# An antibody Fv against the edge of a bacterial glutaredoxin

A glutamate in a loop stood out on the target, a bacterial glutaredoxin family protein, because the starting antibody reached it with both chains. Beside it lay an isoleucine-rich strand, flanked by helices.

Target sequence: MPEVTVYTTSTCPWCSKLKSFLKEEGISFTEVNVGEDPEAARRMVKLTGQRSVPVTTIDEQIIIGYDPDGIRAALADVEAGES

Starting Fv, heavy and light: VH: QVQLVQSGAEVKKPGSSVKVSCKASGGELDSFGVSWVRQAPGQGLEWMGWIYSLLGRINYAQKFQGRVIITADESSNTAYMELNSLKSEDTAVYYCAKETGIIYLGGEELSANIIDIWGQGTMVTVSS VL: DIVLTQTPLSLPVSLGDQASISCRSSQSLLDKNGQRRRHWYLQKPGQSPKLLIYKVSNRASGVPDRFSGSGSGTDFTLKISRVEAEDLGVYFCSQTGRRYQTTFGAGTKLELK

Predicted structure:
């Protein structure tokens, strides 16, 4: 099972839209609020080279912004590797 | 600008273990993946595994699963590869190398799994 | 597992020659987005491997434009338009699979006649 994490802030409309997309697709995820967790914010910036949310990680893959196509591509790659 | 410096050569007996270190400079170890690749004398390259500390991810080649342990210590900016139950066929130069992660933006893959910067190699000789 | 078959294993040349090295994968590895995770490395004698070409056709930083890469289907190719002495060594193709497993070809030794 892929490990999905979403980096967000409390006031991010695109983060809300992304979480809705993941729920509609039946994708379980862990949410990390970088507005409330400075260490997580620093980790996100190291991972992506930028400060904007949302950021999604799926195992080793990083998706910047609201990007349903990127998320689907990353999930397809993980599923193929698991078979 | 990133540089990877590995520990010195080792001579080991069959059945023992070796732990090779890989110290990063010019960059933070946790901001990139570290692959381990070995090369037996006169032979080609063989990927052993990968760690990306900031993602909490570790992957091993199936051939080495159960014998290799790859770790990283962010405080010392050093990655490690430990190979257990050594046999003569494990005689090789062991490389650490920087590996970029996969990044997507707008449905496109902006960065791919690329092994780009290599350490100098560590010769491990296993002889009875 | 994916097998990369690299040909030739030894490529004797004169300086100034064109050279072509081929790598054939046991599987076509285009993902659904058309992405290619195929790379080339050069290992000069006594040195660590060095990235030469990434994602089939992109030259790594500092790599001269006499090096080019191409590929389709199961095959990908490295070409050198005019071989120079500094190009001698062993060339490895590589492919990273969907589980981030990396496979290397057996190598091609580019050497003087």
């Amino acid at each position: 099972m892929p490990e999905v994490t979403v980096y967000t802030t409390s006031t991010c409309p695109w983060c809300s839209k992304l979480k809705s997309f993941l729920k509609e697709e039946g994708i379980s995820f862990t949410e990390v609020n970088v507005g409330e967790d400075p260490e997580a914010a620093r980790r996100m910036v190291k991972l992506t080279g930028q400060r904007s949310v949302p950021v999604t990680t799926i195992d080793e893959q990083i998706i910047i912004g609201y990007d349903p196509d990127g998320i689907r591509a990353a999930l397809a790659d993980v599923e193929a590797g698991e078979s | 600008q990133v540089q990877l410096v590995q520990s010195g050569a080792e001579v080991k007996k069959p059945g023992s273990s070796v732990k090779v270190s890989c110290k990063a400079s010019g960059g933070e170890l946790d901001s990139f993946g570290v692959s381990w690749v070995r090369q037996a004398p006169g032979q080609g390259l063989e990927w052993m595994g990968w760690i990306y500390s900031l993602l909490g991810r570790i992957n091993y080649a199936q051939k080495f699963q159960g014998r290799v342990i790859i770790t990283a210590d962010e405080s010392s900016n050093t990655a490690y590869m430990e190979l257990n139950s050594l046999k003569s066929e494990d005689t090789a130069v062991y490389y650490c190398a920087k590996e970029t992660g996969i990044i997507y933006l707008g449905g496109e893959e902006l960065s791919a799994n690329i092994i780009d910067i290599w350490g100098q190699g560590t010769m491990v000789t296993v002889s009875s | 597992d994916i097998v990369l078959t690299q040909t030739p294993l030894s490529l004797p040349v004169s300086l100034g020659d064109q050279a072509s090295i081929s790598c054939r994968s046991s599987q076509s590895l285009l993902d659904k987005n058309g992405q290619r995770r195929r790379h080339w490395y050069l290992q000069k004698p006594g040195q660590s491997p060095k990235l030469l070409i990434y994602k089939v056709s992109n030259r790594a930083s500092g790599v001269p434009d006499r090096f080019s890469g191409s590929g389709s289907g199961t095959d990908f190719t490295l070409k050198i338009s005019r071989v120079e002495a500094e190009d001698l060594g062993v060339y490895f193709c590589s492919q990273t699979g969907r589980r981030y497993q990396t496979t290397f070809g057996a190598g091609t030794k580019l050497e003087l006649k």

Numbering ran sequentially along each chain. All structures were computed, and each effect on binding was a judgement from the predicted interface, never a measurement.

The glutamate, target E60, met heavy CDR-H2 and light Y100. Heavy CDR-H3 paired its backbone with target I62 and I64, heavy E28 and D30 formed salt bridges with target K46, and light R37 formed one with target D77. Each mutant was compared with the parent sequence, meaning the best design up to that point.

## CDR-H3 and the light-chain rim

Heavy I103S with light R37K and R98K was predicted to be a worse binder. It gave no reliable pose, so only the old contacts could be read. Heavy I103 had lain against target I62 and I64, and light R98 against target A80. Serine may have been too small and polar to cover the isoleucines, though the swaps were not separated.

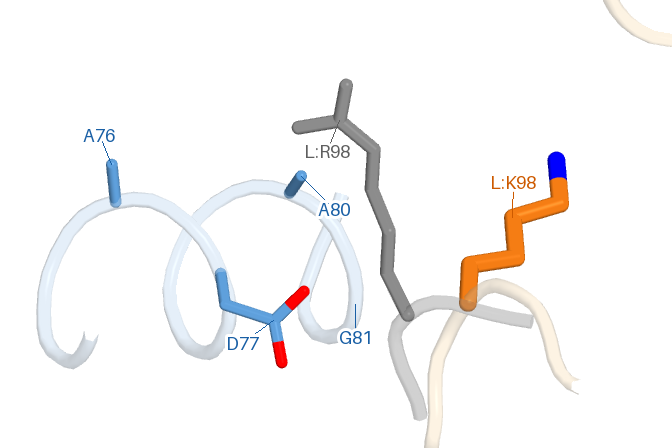
Light R98K overlaid on the parent pose near target D77, A80 and G81, with the old side chain gray, the new one orange and target residues blue. Throughout, dashed lines are the polar contacts of just the one model drawn; the text counts only contacts that most of the models share.

The mutant with heavy G106Y and light R37L was a weaker predicted hit than the parent, and its placement was uncertain. The backbone of heavy G106 had hydrogen-bonded to target D67, in a stretch that might not accommodate a ring. Leucine also could not replace the salt bridge from light R37 to target D77.

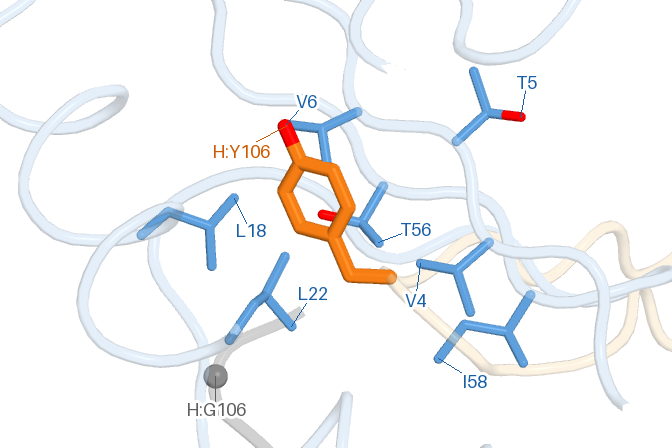
Heavy G106Y overlaid on the parent pose, with target V6, L18, L22 and I58 among the residues drawn.

For heavy I102V with heavy L105R, the prediction was much better binding. Heavy V102 kept the packing on target Q61 and the backbone bond to target I62, while heavy R105 rested on target I64 as leucine had. Heavy Y104 lost its packing on target Q61. These contacts did not explain the gain. This mutant became the parent sequence.

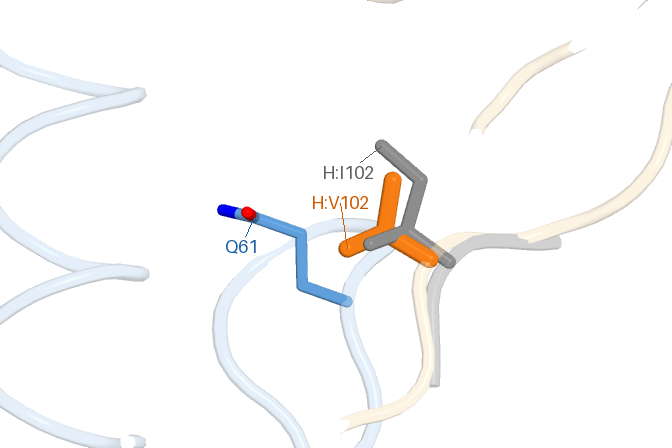
Heavy I102V beside target Q61.

## CDR-H2 and the central strand

The predicted outcome of heavy S31T and R57S with light R36H and R37K was a large loss of binding. Heavy R57 had formed salt bridges with target E3 and E60 and packed on target D59 and E60. Serine reached only target E60, with a hydrogen bond and packing. Heavy T31 settled against target K46, light K37 kept the bridge to target D77, and light position 36 remained out of steady contact. Losing a positive charge at the acidic patch was the likeliest cause.

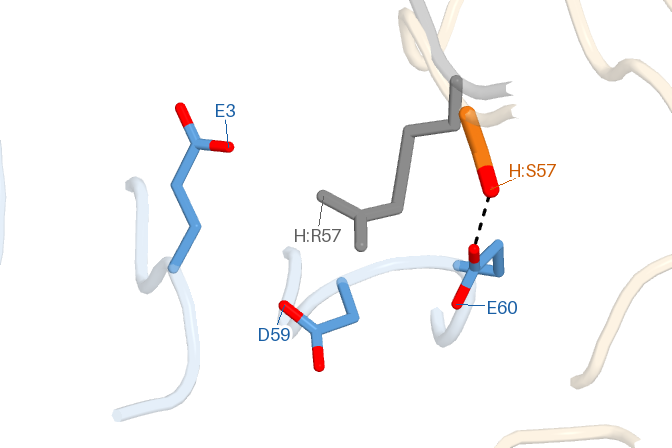
Heavy R57S with target E3, D59 and E60.

The mutant bearing heavy L54S, I103F and Y104I badly underperformed the parent in prediction. No dependable complex emerged. Heavy L54 had covered target R43, K46 and L47, heavy I103 had covered target I62 and I64, and the heavy Y104 ring had lain across target I63, G70, A73 and A74. With all these surfaces reshaped together, no single swap could be blamed.

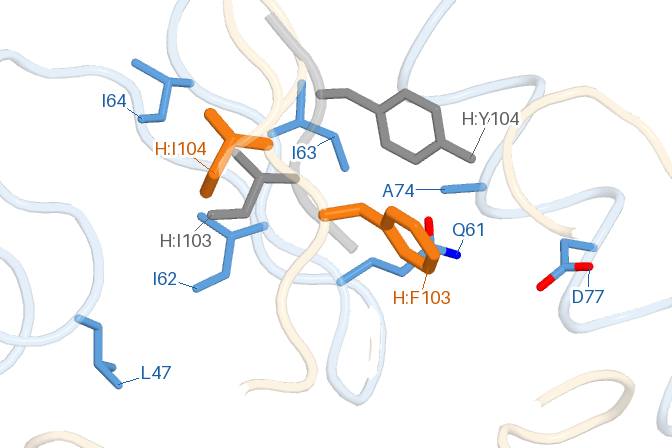
Heavy Y104I and I103F among target I62, I63, I64 and A74.

Heavy Y104F with light R36H was computed to be a much worse binder. Phenylalanine kept the backbone bonds and most of the packing but lost target A74, and heavy R57 lost its bridge to target E3. Light position 36 had no steady contact either way. The tyrosine hydroxyl may have helped seat the ring, although the contact changes were modest for such a drop.

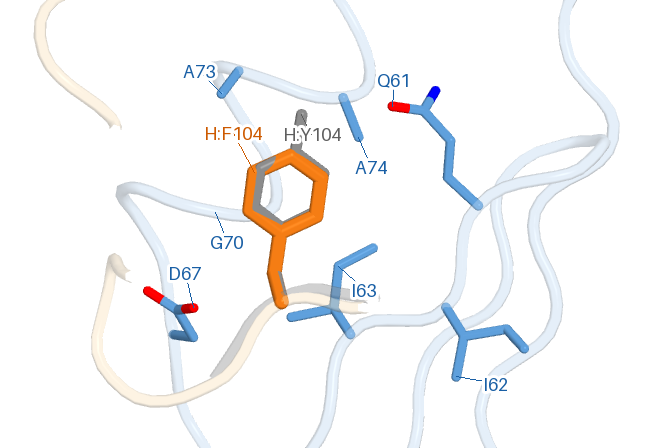
Heavy Y104F near target I63, G70, A73 and A74.

With heavy L54W and light R98N, the predicted hit was far weaker than the parent. Tryptophan touched target R43 and L47 but no longer K46, and light position 98 moved from target G81 to A80. Heavy Y52 gained packing on target E60, but heavy R57 and N59 lost packing and a hydrogen bond there, respectively, and heavy L55 left target L47. The bulky indole seemed to have unsettled CDR-H2.

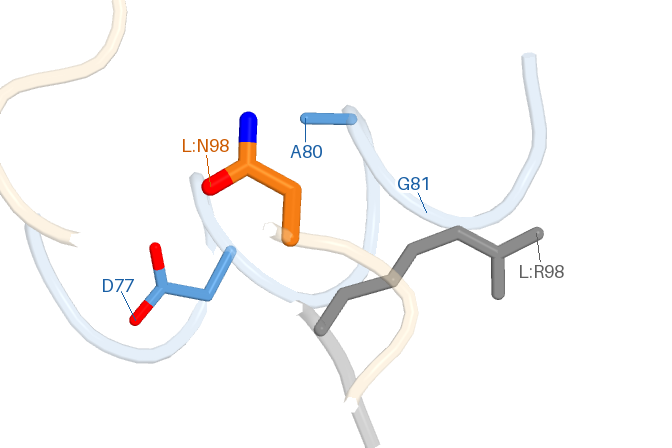
Light R98N near target D77, A80 and G81, with the old binder overlaid on the new pose.

## The CDR-H3 backbone and its surroundings

For heavy V102D and G107T with light D31E and R37K, much worse binding was expected. The complex could not be placed with confidence. Aspartate put a charge where heavy V102 had packed on target Q61, and threonine added a branch where heavy G107 had bonded to target D67. Either could have disturbed the loop. The light swaps kept their charges near target D77.

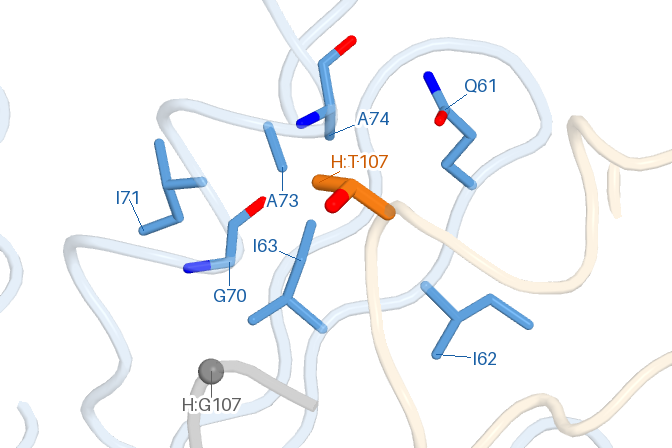
Heavy G107T overlaid on the parent pose, with target I63, G70, A73 and A74.

The computed outcome of heavy I103P with light D31H, R37L and R98F was a steep loss of binding, without a trustworthy pose. Proline lacks a backbone NH and could have distorted the paired strand where heavy I103 had covered target I62 and I64. Leucine also removed the charge facing target D77. Light D31 had only grazed that aspartate, and light R98 had rested on target G81.

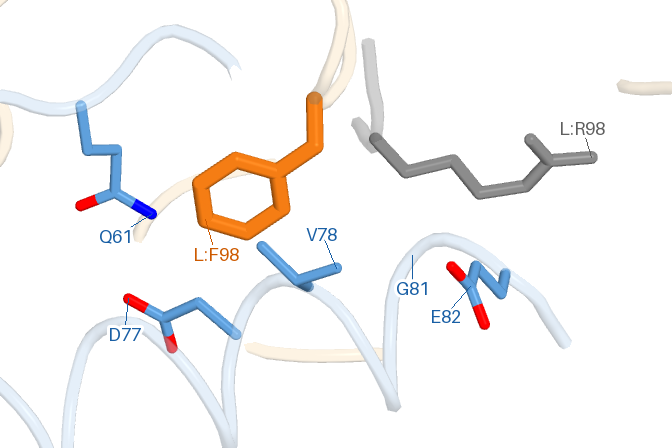
Light R98F near target D77, V78 and G81.

The mutant bearing heavy R57Y, Y104F and G106D was predicted to fall far short of the parent. Its pose was unresolved. It gave up the arginine that bridged target E3 and E60, removed the heavy Y104 hydroxyl, and put an acid where glycine had bonded to target D67. Charge repulsion there was plausible but untested alone.

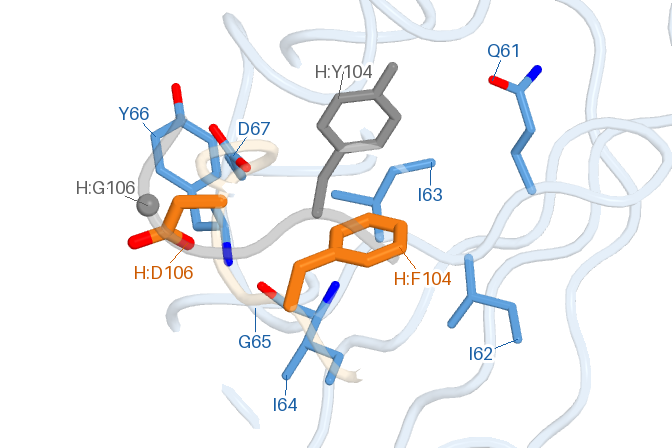
Heavy Y104F and G106D overlaid on the parent pose along target I62 to D67.

Heavy S31L and R105Q with light R99P made a far worse binder in prediction. Heavy L31 gained packing on target K46, heavy Q105 still lay on target I64, and light position 99 had no steady contact before or after. Heavy N59 lost its hydrogen bond to target E60. So little changed that the contacts left the size of the drop unexplained.

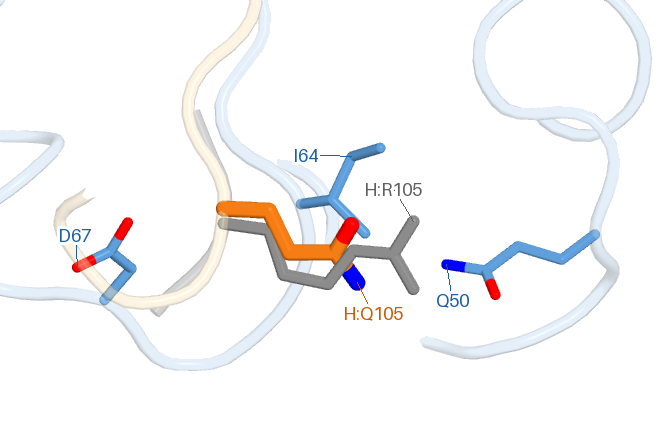
Heavy R105Q with target Q50, I64 and D67.

## Around the target's acidic residues

The mutant with heavy W50F and L55M and light N33D was a weaker computed hit than the parent. The smaller ring at heavy position 50 only brushed target E60, while methionine kept the leucine's contacts with target L47, T57 and E60. Light D33 brought a negative charge close to target D77. That repulsion and the thinner packing may have outweighed a new salt bridge from light R99 to target D59.

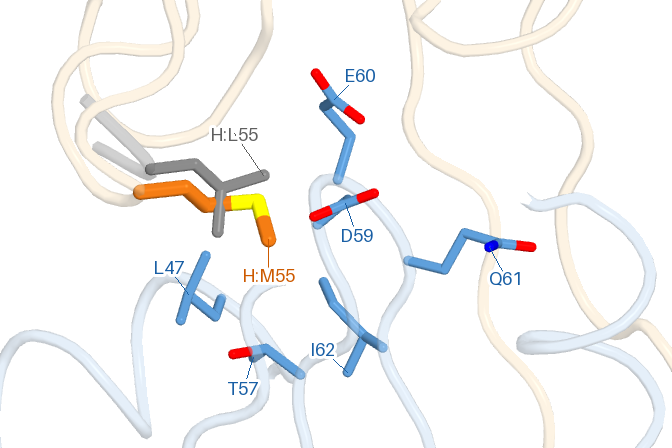
Heavy L55M among target L47, T57 and E60.

For heavy G107R with light Y100Q, the forecast was much worse binding. Arginine traded the backbone bond to target D67 for a salt bridge with target D69. Light Q100 kept the packing on target E60 and added a hydrogen bond. Heavy Y104, however, came away from target G70, A73 and A74, which suggested that the new polar contacts could not make up for an unseated ring.

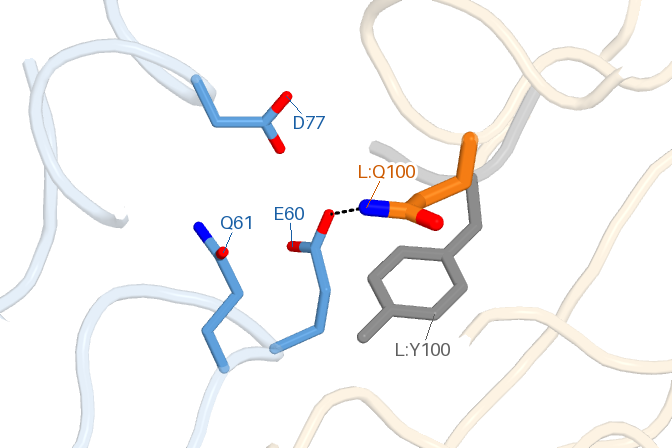
Light Y100Q with target E60, Q61 and D77.

The predicted outcome of heavy E108Q with light D31N, T96N and R98K was a gain in binding. Light D31 had scarcely reached target D77, whereas neutral asparagine hydrogen-bonded to it. Light K98 kept contact with target G81 and added packing and a hydrogen bond to the backbone of target A80. Heavy position 108 and light position 96 made no steady contact. Shedding negative charge near an acidic surface may have helped. All four swaps passed into the parent sequence.

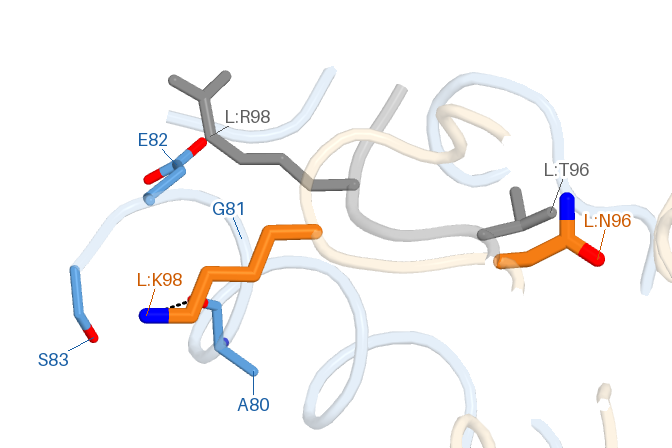
Light R98K and T96N near target A80, G81 and E82.

## The flanking helices

The mutant bearing heavy L29I and L54A was predicted to perform like the parent, which was retained. Heavy position 29 stayed off the target. Alanine kept target L47 but lost R43 and K46. Heavy Y104 gained a hydrogen bond to target D77, while light K98 let go of target A80. Full coverage of the helix by heavy position 54 therefore seemed dispensable here.

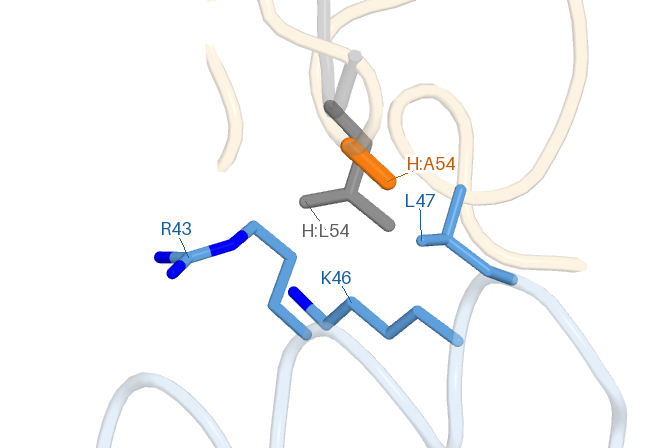
Heavy L54A facing target R43, K46 and L47.

Heavy Y52R with light N31T was modelled as a worse binder. Arginine kept little of the tyrosine's packing on target L47, and threonine lost the hydrogen bond to target D77. Also gone were heavy L55's packing on target T57 and the bonds from heavy N59 to target E60 and light K98 to target A80. New links from heavy Y104 to target D77 and from light R99 to target D59 and E60 apparently did not compensate.

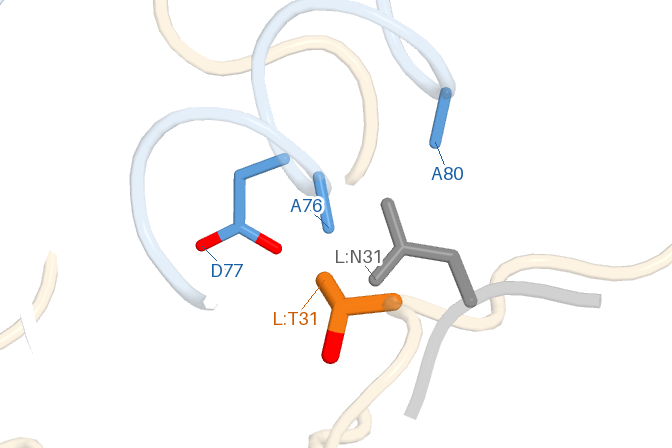
Light N31T near target A76, D77 and A80.

With heavy L55F and light K32A and Y100L, the predicted hit was stronger than the parent. Phenylalanine kept target L47, T57 and E60 and also reached target I62, plausibly filling that largely nonpolar patch better. Light L100 kept target E60 but gave up Q61, and light position 32 made no steady contact. Heavy Y52 shifted from target L47 to E60, and light R99 gained a backbone bond with target D77. The hydrogen bonds from heavy N59 and light K98 were lost. The swaps were carried forward together.

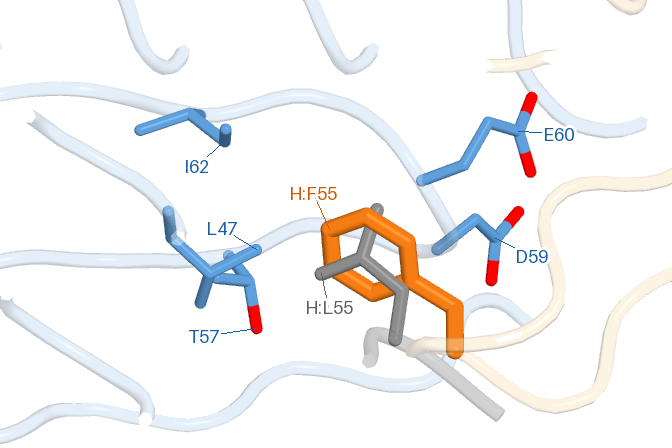
Heavy L55F among target L47, T57, E60 and I62.

For heavy D30Q, R57N, Y104W and G107E, the prediction was far worse binding. No credible pose was found. The swaps removed the charges that had paired with target K46 and with target E3, D59 and E60, enlarged the ring over target G70 and A73, and placed an acid near target D67. Any of these could have contributed.

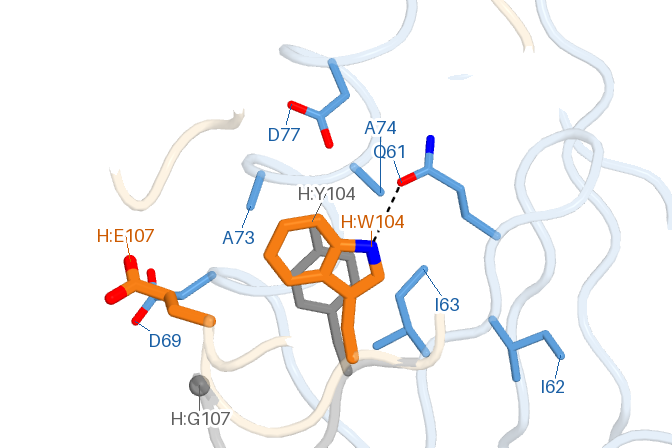
Heavy Y104W and G107E near target I63, D69, A73 and A74.

## The assembled interface

The best design carried heavy L55F, I102V, L105R and E108Q, with light D31N, K32A, T96N, R98K and Y100L. It was predicted to bind far better than the start, through a confidently modelled interface.

Its sequence: VH: QVQLVQSGAEVKKPGSSVKVSCKASGGELDSFGVSWVRQAPGQGLEWMGWIYSLFGRINYAQKFQGRVIITADESSNTAYMELNSLKSEDTAVYYCAKETGVIYRGGQELSANIIDIWGQGTMVTVSS VL: DIVLTQTPLSLPVSLGDQASISCRSSQSLLNANGQRRRHWYLQKPGQSPKLLIYKVSNRASGVPDRFSGSGSGTDFTLKISRVEAEDLGVYFCSQNGKRLQTTFGAGTKLELK

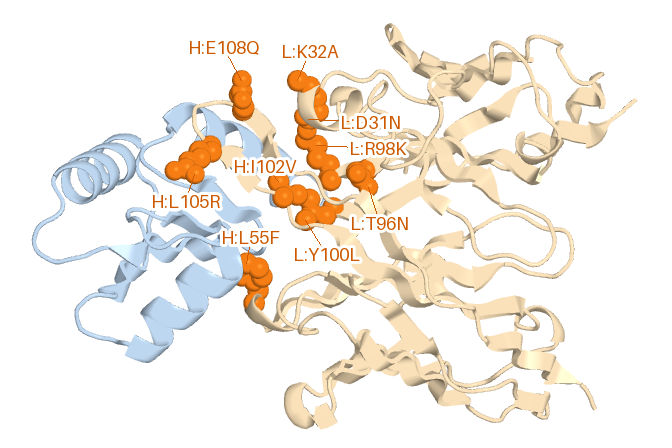
The final complex, with the target pale blue, the binder pale orange and the side chains that differ from the start as orange spheres.

The predictions favored a CDR-H3 paired backbone to backbone with target I62 and I64. That loop did best with valine at heavy 102, isoleucine at 103, tyrosine at 104, arginine at 105, and glycines at 106 and 107 beside target D67. In CDR-H2 they favored phenylalanine at heavy 55 over target L47 and I62, aromatics at heavy 50 and 52 against target E60, and arginine at heavy 57 for target E3, D59 and E60. Heavy 54 tolerated leucine or alanine. Acids at heavy 28 and 30 met target K46, while target D77 suited positive or neutral polar partners, finally light R37 and N33.

The predictions argued against acids near target D67 or D77, against tryptophan at heavy 54, and against replacing heavy R57, I103, Y104 or the two glycines. Because the swaps always came in groups, these preferences remained inferences.